Mutating a nanobody against an Epilithonimonas lipocalin family protein

Target, a lipocalin family protein from Epilithonimonas sp.: MKKVLFFLFIVLVSVQCRKDDDKPATVTEPNLQGRWYVVSHSVIDDRTGTPELAETQYTDCEKKTYIEYLDTGKSVSVRYRETFSECILDSEGSSNYTWDKTANTIKHNYTNNSVFEYNIVKLTDKELVTKFYFLSDSGGVFHTVYELKTYKRN

Starting nanobody, numbered sequentially along the chain: QVQLQESGGGLVQAGDSLRLSCAASGRTFSINIMGWFRQAPGKEREFVAGIRWRSGSPHYADFVKGRFTISRDNVKNTVYLQMNSLKPEDTAVYYCAAQNGVPLPDGIRKNLYWGQGTQVTVSS

Backbone model:
Amino acid sequence: MKKVLFFLFIVLVSVQCRKDDDKPATVTEPNLQGRWYVVSHSVIDDRTGTPELAETQYTDCEKKTYIEYLDTGKSVSVRYRETFSECILDSEGSSNYTWDKTANTIKHNYTNNSVFEYNIVKLTDKELVTKFYFLSDSGGVFHTVYELKTYKRN
Amino acid sequence: QVQLQESGGGLVQAGDSLRLSCAASGRTFSINIMGWFRQAPGKEREFVAGIRWRSGSPHYADFVKGRFTISRDNVKNTVYLQMNSLKPEDTAVYYCAAQNGVPLPDGIRKNLYWGQGTQVTVSS
Repeated sequence: MKKVLFFLFIVLVSVQCRKDDDKPATVTEPNLQGRWYVVSHSVIDDRTGTPELAETQYTDCEKKTYIEYLDTGKSVSVRYRETFSECILDSEGSSNYTWDKTANTIKHNYTNNSVFEYNIVKLTDKELVTKFYFLSDSGGVFHTVYELKTYKRN
Repeated sequence: QVQLQESGGGLVQAGDSLRLSCAASGRTFSINIMGWFRQAPGKEREFVAGIRWRSGSPHYADFVKGRFTISRDNVKNTVYLQMNSLKPEDTAVYYCAAQNGVPLPDGIRKNLYWGQGTQVTVSS
């Protein structure tokens, strides 16, 4: 299991529901649950912090692409693509997910027993930013890169 | 679902040699790359050596070229790092890494796995 990639932001939970306080508990930590639409996608060289690939330019059609985290513990991914001036559903998938608030990670478990772990860089009411490390062999030298994905909801 | 177990770390003196091993277990099909990274106290994790699994083609970071050799055993799903002419600046936790390709509905997705690390300490 990965436990050493520490560029995680730790979100401090400051909300307490007091016994005699009739105020509702204030959520100071935004909830991951919900539907998140793609905003941008970059691949960054981890050694230099500079782009390995140009930031993705999304069309209006492609911006309908989303991942949704359900309260059932399932995630649903839906991708849209523009073809011949029509916006079509290109693919969809699902996983079981686990949100580790201490580690600031999301694990996606697929039916083929694959597990993917994403680091949460930012989570607000309206923005989700994730980081996913992998190896690139571009230029014939192995080096660590990360995928940086930004999502919004509303 | 790929587990990596490093071994072979320890305390040695400058000029000594050490051999690290990393065995992969679990769902090891479609591993494309295995290799070694290291992290010294107060420093970022850095690439040391890697090997393309099918071809056996090795790759090395510039700072270790000529002193370290990576190799593999396909039967044991194990990668080795032979470290010669060790220096105090080689002191670090050495991590095994493996990357596979996973077919998903939207294509092949790379997944990178890490071992727990093995300490190498080189005294002067």

Every structure and binding outcome here comes from computation, and none was measured experimentally.

Step 1. K110P was favored by the calculation and became the baseline. In the binder's CDR3, proline lay against target Phe134 as lysine had, and neighboring binder Arg109 gained contact with target Phe132. Proline restricts the backbone, so it may have held the loop in a shape suited to these aromatic rings.

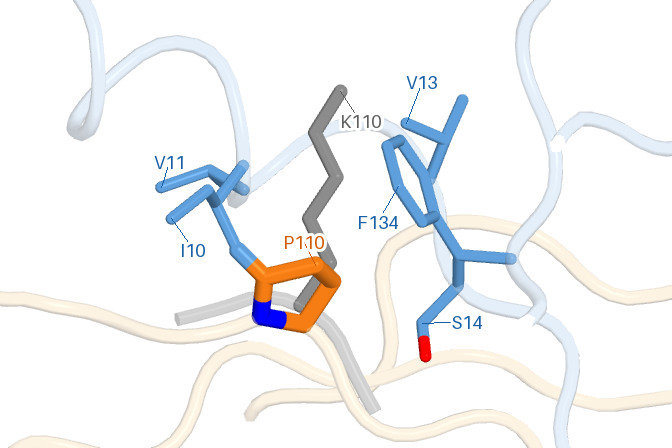
K110P near target Phe134, with the old binder laid onto the new pose, the old side chain gray, the new one orange and target residues blue. These views use one predicted model apiece and draw its polar contacts as dashes; a bond that most other predictions lack is treated as absent in the text.

Step 2. S30G/N100L/P110K came out about even, and the baseline stayed. Binder positions 30 (CDR1) and 100 (CDR3) had no consistent target contact before or after. The restored lysine only grazed the patch around target Phe134, and binder Arg109 lost target Phe132. The tie suggested that proline's advantage depended on context or was offset by the other mutations.

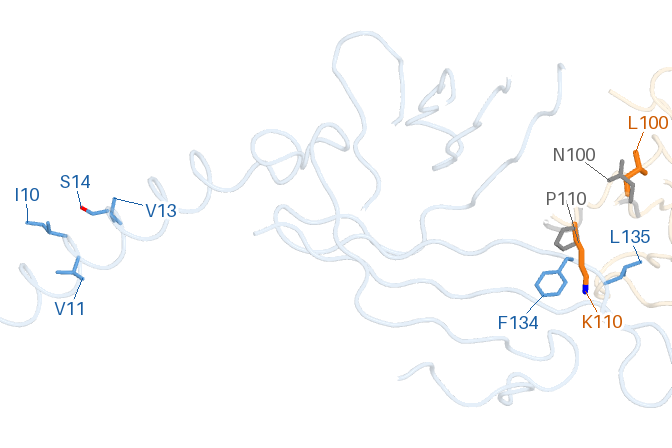
P110K and N100L with target residues including Phe134 and Leu135.

Step 3. N32Y/L104T made no real difference to the calculation and was not kept. Binder position 32 in CDR1 still lacked a stable contact. In CDR3, the smaller threonine retained target Phe116 but lost leucine's contact with target Tyr110. As the binder repositioned, its Pro105 gained a backbone hydrogen bond to target Ser91, while its Arg109 lost target Tyr118 and Phe132. Gains and losses may have cancelled.

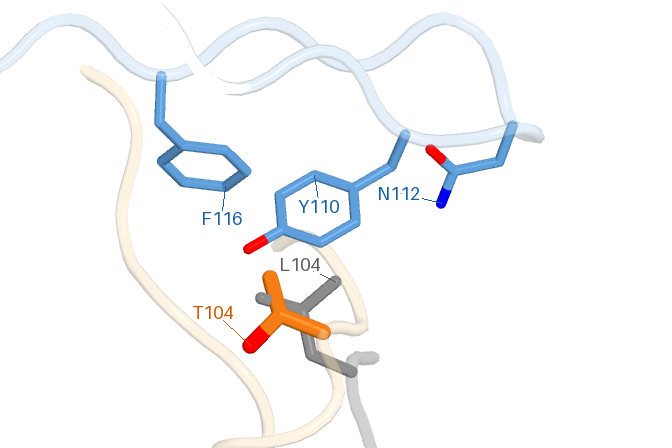
L104T with target Tyr110, Asn112 and Phe116.

Step 4. The calculation disfavored L112V, so leucine stayed. Valine at this CDR3 position still touched target Phe134 and Leu135, but the binder settled differently: its Arg52 lost packing against target Asp137, and its Arg109 lost target Phe132. The shorter, beta-branched side chain probably reached the hydrophobic patch only at a cost elsewhere.

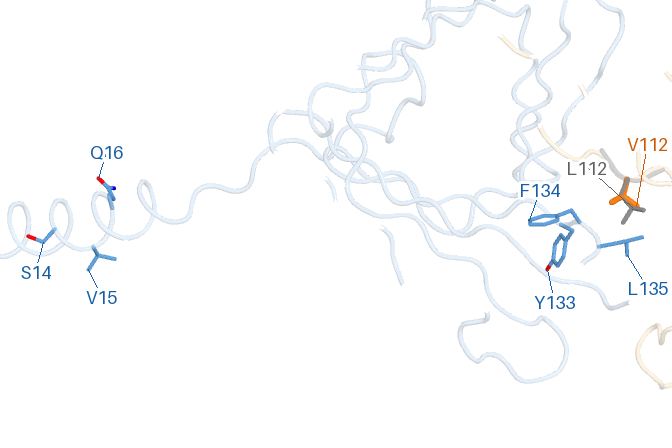
L112V with target Tyr133, Phe134 and Leu135.

Step 5. R52N/N100S/L112Y was strongly disfavored and dropped. No reliable complex was predicted, leaving only the old contacts to reason from. Binder Arg52 in CDR2 had touched target Phe142 and formed a salt bridge with target Asp137, which neutral asparagine cannot do. Tyrosine also added bulk where leucine had met target Phe134 and Leu135. Either could have been responsible.

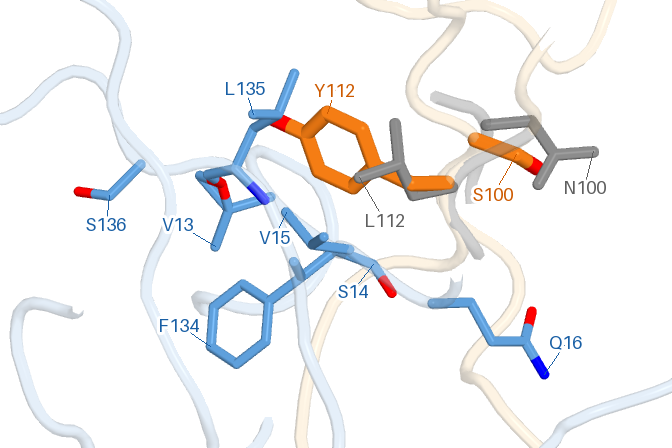
L112Y and N100S laid onto the earlier pose, near target Phe134, Leu135 and Ser136.

Step 6. V102L/I108L was also heavily disfavored and discarded, with no dependable binding mode. In CDR3, binder Val102 had rested against target Phe116, while binder Ile108 had no lasting contact. Both mutations removed beta branching, which might have altered the loop, but the contacts did not explain so large a loss.

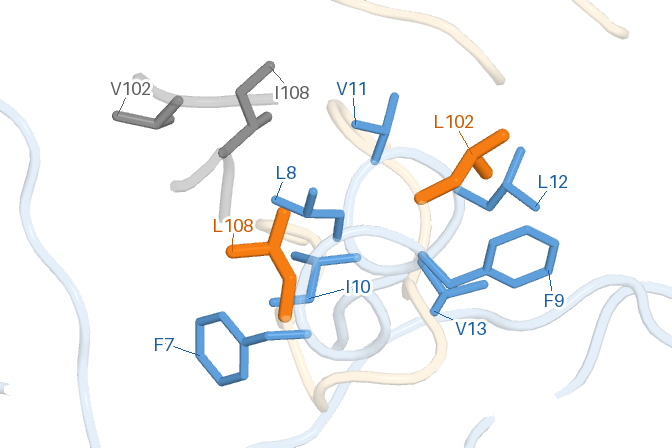
V102L and I108L laid onto the earlier pose, with target Phe7 through Val13.

Step 7. D106E/N111L, both in CDR3, was favored and became the baseline. Binder Asp106 had only brushed target Arg79 and Ser91, whereas Glu106 made a backbone hydrogen bond to Arg79. Binder Asn111 had touched target Phe116 and hydrogen-bonded to the backbone of target Val115. Leucine gave up that bond and nestled against Val115, Phe116 and Phe132, plausibly a better match for such nonpolar surroundings. Binder Val102 gained target Ser114, while binder Arg109 lost target Tyr118 and Phe132. Neither mutation was tested alone.

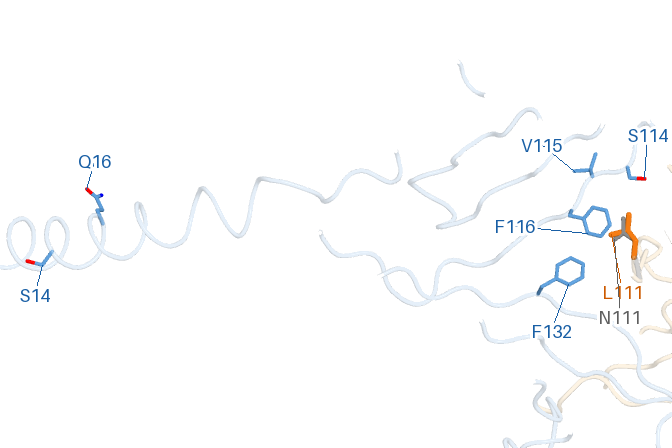
N111L with target Val115, Phe116 and Phe132.

Step 8. The calculation disfavored R52K/R109E/L111Q, leaving the baseline in place. Binder Lys52 preserved arginine's contacts, including the salt bridge to target Asp137. Binder Glu109 still touched target Phe116 but lost the salt bridge that Arg109 had been making with target Glu147. Binder Gln111 restored the bond to the target's Val115 backbone but lost Phe132. Charge repulsion and reduced hydrophobic contact were both plausible causes.

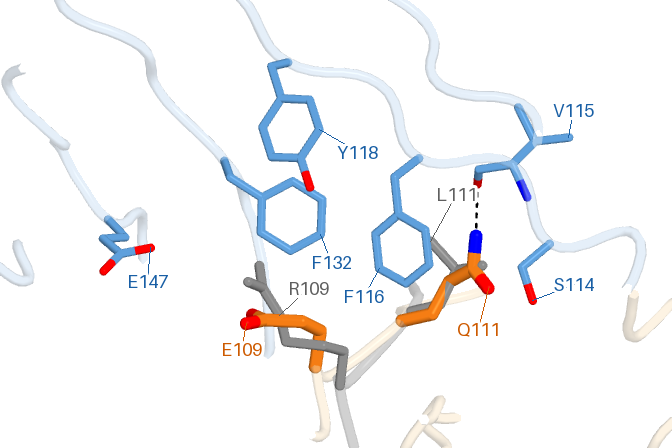
L111Q and R109E with target Val115, Phe116, Phe132 and Glu147.

Step 9. R52Y/E106D/L111F was disfavored by a wide margin and set aside. The complex could not be modelled with confidence. Tyrosine removed the charge facing target Asp137, aspartate reversed the mutation that had accompanied the bond to target Arg79, and phenylalanine put a rigid ring where leucine had met target Phe116 and Phe132. Their effects could not be separated.

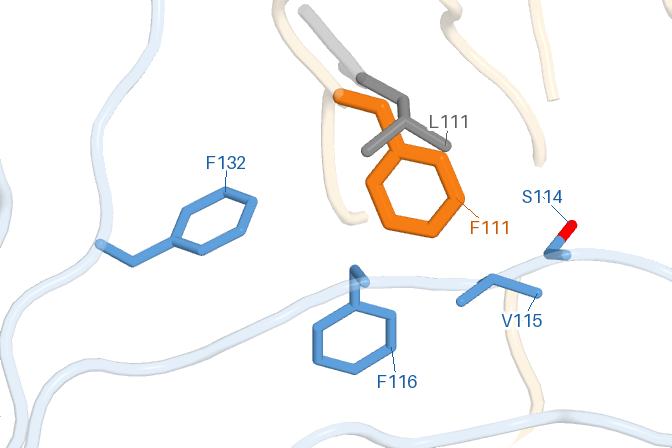
L111F with target Val115, Phe116 and Phe132.

Step 10. I51L/V102S/E106Y was strongly disfavored and not carried forward. Its placement on the target was uncertain. Binder Ile51 in CDR2 had only skimmed target Phe142, so the CDR3 mutations seemed likelier causes. Serine removed valine's nonpolar surface from target Ser114 and Phe116, and tyrosine replaced a flexible acid beside positively charged target Arg79.

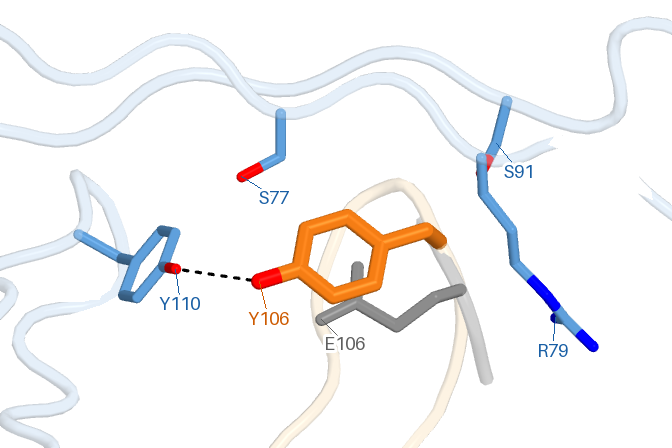
E106Y with target Ser77, Arg79, Ser91 and Tyr110.

Step 11. L104T alone was neither favored nor disfavored, and the baseline held. This time threonine kept contact with both target Tyr110 and Phe116. Binder Pro105 gained target Tyr110 and a backbone hydrogen bond to target Ser91, while binder Leu111 lost target Val115 and Phe132. Position 104 apparently tolerated a smaller, partly polar residue.

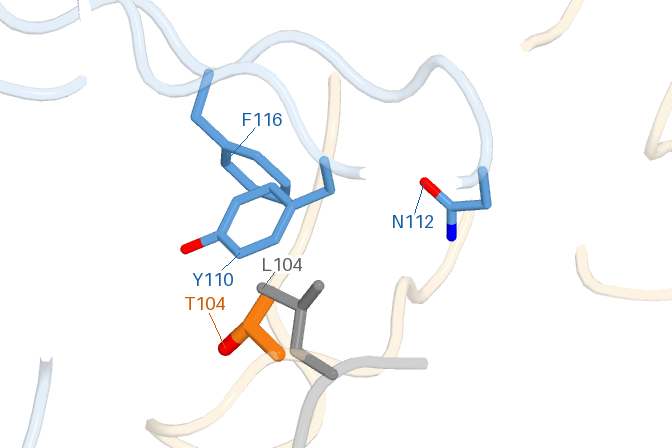
L104T with target Tyr110, Asn112 and Phe116.

Step 12. The calculation strongly disfavored R27F/L104I/R109P, which was dropped without yielding a trustworthy complex. Binder Arg27 in CDR1 had been only marginally in touch with target Asn112, and isoleucine kept position 104 hydrophobic. Proline at 109 was the most obvious suspect, since it removed the charge paired with target Glu147 and constrained the CDR3 backbone.

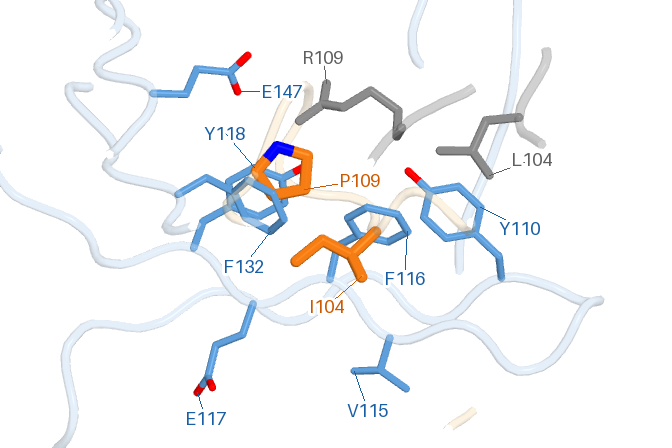
R109P and L104I laid onto the earlier pose, with target Tyr110, Phe116, Phe132 and Glu147.

Step 13. V102L/R109K/L111F was sharply disfavored, so the baseline remained. No convincing arrangement emerged. The replaced binder residues had all touched target Phe116. Lysine kept the charge for target Glu147, but the other mutations added bulk and may have crowded that ring. Both had appeared in earlier disfavored combinations, though never alone.

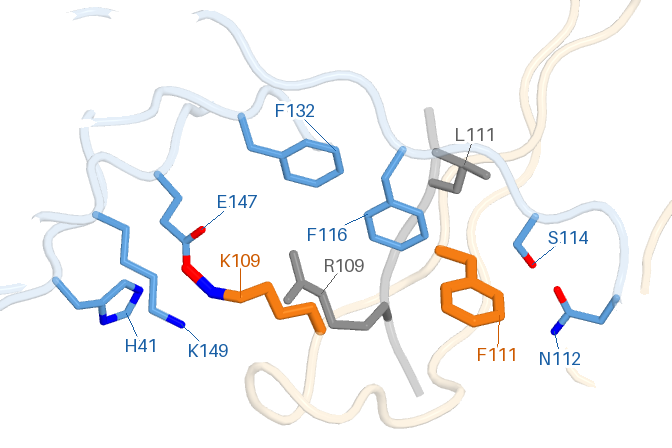
L111F and R109K with target Phe116, Phe132 and Glu147.

Step 14. L112W was strongly disfavored and rejected. This mutation by itself left the complex without a reliable prediction. Tryptophan was probably too bulky for leucine's place against target Phe134 and Leu135. Together with the valine result, this suggested that size and shape mattered here as well as hydrophobicity.

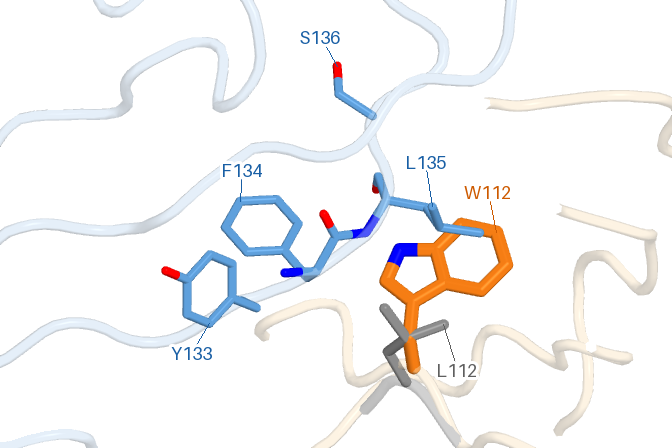
L112W laid onto the earlier pose, with target Tyr133 through Ser136.

Step 15. G50P/Q99L/L112R was heavily disfavored and abandoned, again with no credible binding mode. Binder Gln99 in CDR3 had touched target Leu135 and hydrogen-bonded to its backbone, a bond that a leucine side chain cannot make. Arginine brought charge to the hydrophobic site at 112. Proline might also have distorted CDR2, where binder Gly50 had lightly touched target Phe142.

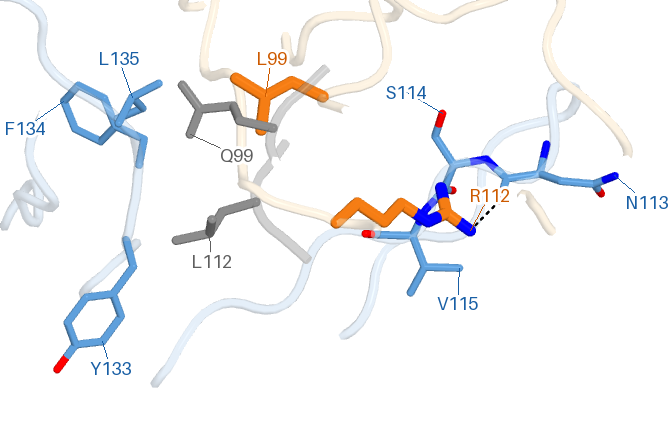
L112R and Q99L with target residues including Phe134 and Leu135.

Step 16. The calculation disfavored I33V/L112F by a large margin, and it was not kept. Binder Val33 in CDR1 retained target Phe142 and added Leu135. Binder Phe112 kept target Leu135 but lost Phe134. Elsewhere, binder Glu106 lost its bond to target Arg79, and binder Leu111 lost target Phe132. A poorly fitting ring at 112 would agree with the tryptophan result, although I33V may have contributed.

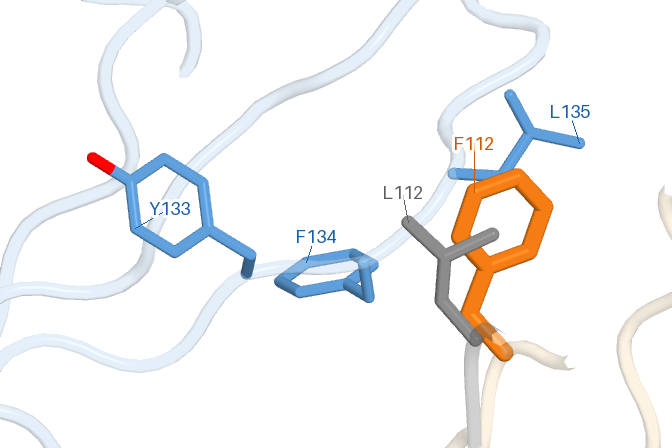
L112F with target Tyr133, Phe134 and Leu135.

Step 17. N32D/P103E/L104I was favored and became the baseline. Binder position 32 still made no regular contact. In CDR3, Glu103 formed a backbone hydrogen bond to target Asn112, which proline had only grazed in the previous baseline, and Ile104 kept target Tyr110 and Phe116. Binder Pro105 gained target Tyr110 and a backbone bond to Ser91, and binder Glu106 gained a hydrogen bond to target Ser77. These gains apparently outweighed binder Leu111 losing target Val115 and Phe132, and binder Val102 losing target Ser114. No single mutation could be credited, but isoleucine's success here argued against blaming it alone for step 12.

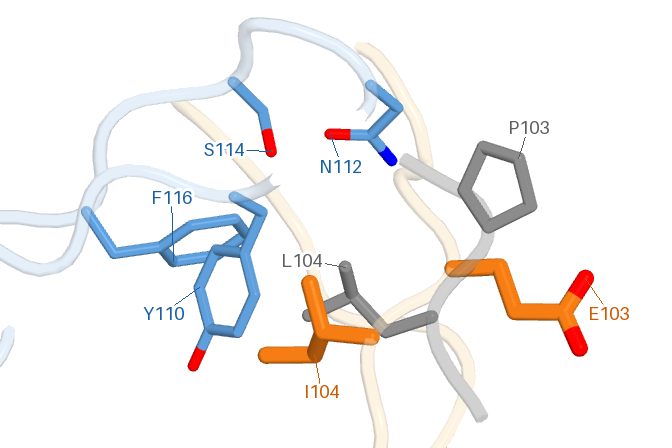
L104I and P103E with target Tyr110, Asn112 and Phe116.

Step 18. R27N/I104W/P105T was strongly disfavored and discarded, and its complex could not be placed reliably. Binder Arg27 had been hydrogen-bonding to the backbone of target Asn112, perhaps beyond asparagine's reach. Tryptophan may have crowded target Tyr110 and Phe116. Threonine replaced a proline that had fitted against target Ser77, Glu92, Gly93 and Tyr110. Any of these could have mattered.

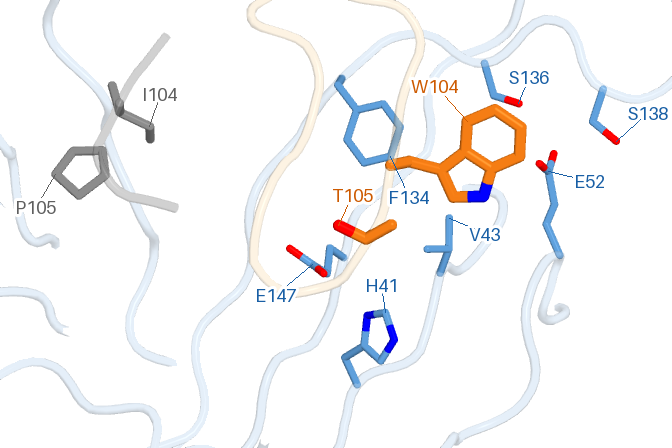
I104W and P105T laid onto the earlier pose, with target residues including Phe134, Ser136 and Glu147.

The best design came from step 17 and carried N32D/P103E/L104I/D106E/K110P/N111L. The calculation strongly favored it over the start, and its predicted interface was confident.

Final nanobody: QVQLQESGGGLVQAGDSLRLSCAASGRTFSIDIMGWFRQAPGKEREFVAGIRWRSGSPHYADFVKGRFTISRDNVKNTVYLQMNSLKPEDTAVYYCAAQNGVEIPEGIRPLLYWGQGTQVTVSS

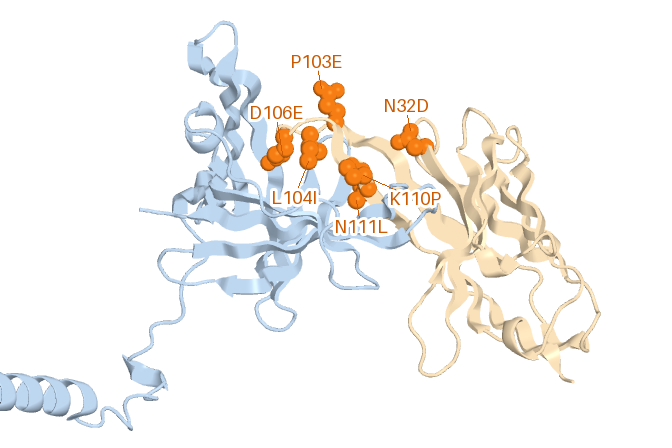
The final complex, with the target pale blue, the binder pale orange and side chains that differ from the start as orange spheres.

For this target, the predictions favored a CDR3 that covered the aromatic surface with moderately sized side chains. Binder Val102, Ile104 and Leu111 gathered around target Phe116, with threonine also tolerated at 104. Binder Pro105 met target Tyr110, and binder Pro110 met target Phe134. The clearest preference was for binder Leu112 against target Phe134 and Leu135, since both a smaller and a larger replacement were disfavored on their own. Binder Ile33, Phe47 and His59 covered target Phe142, and framework Phe37 touched target Leu135.

Around that core, the favored designs kept binder Arg52 opposite target Asp137 and binder Arg109 near target Glu147. Hydrogen bonds tied binder Gln99 to target Leu135, binder Arg27 and Glu103 to target Asn112, and binder Glu106 to target Ser77 and Arg79. The predictions argued against aromatic rings at binder positions 104, 111 and 112, replacing Val102, and removing either salt-bridging charge, although most of those warnings came from combined mutations.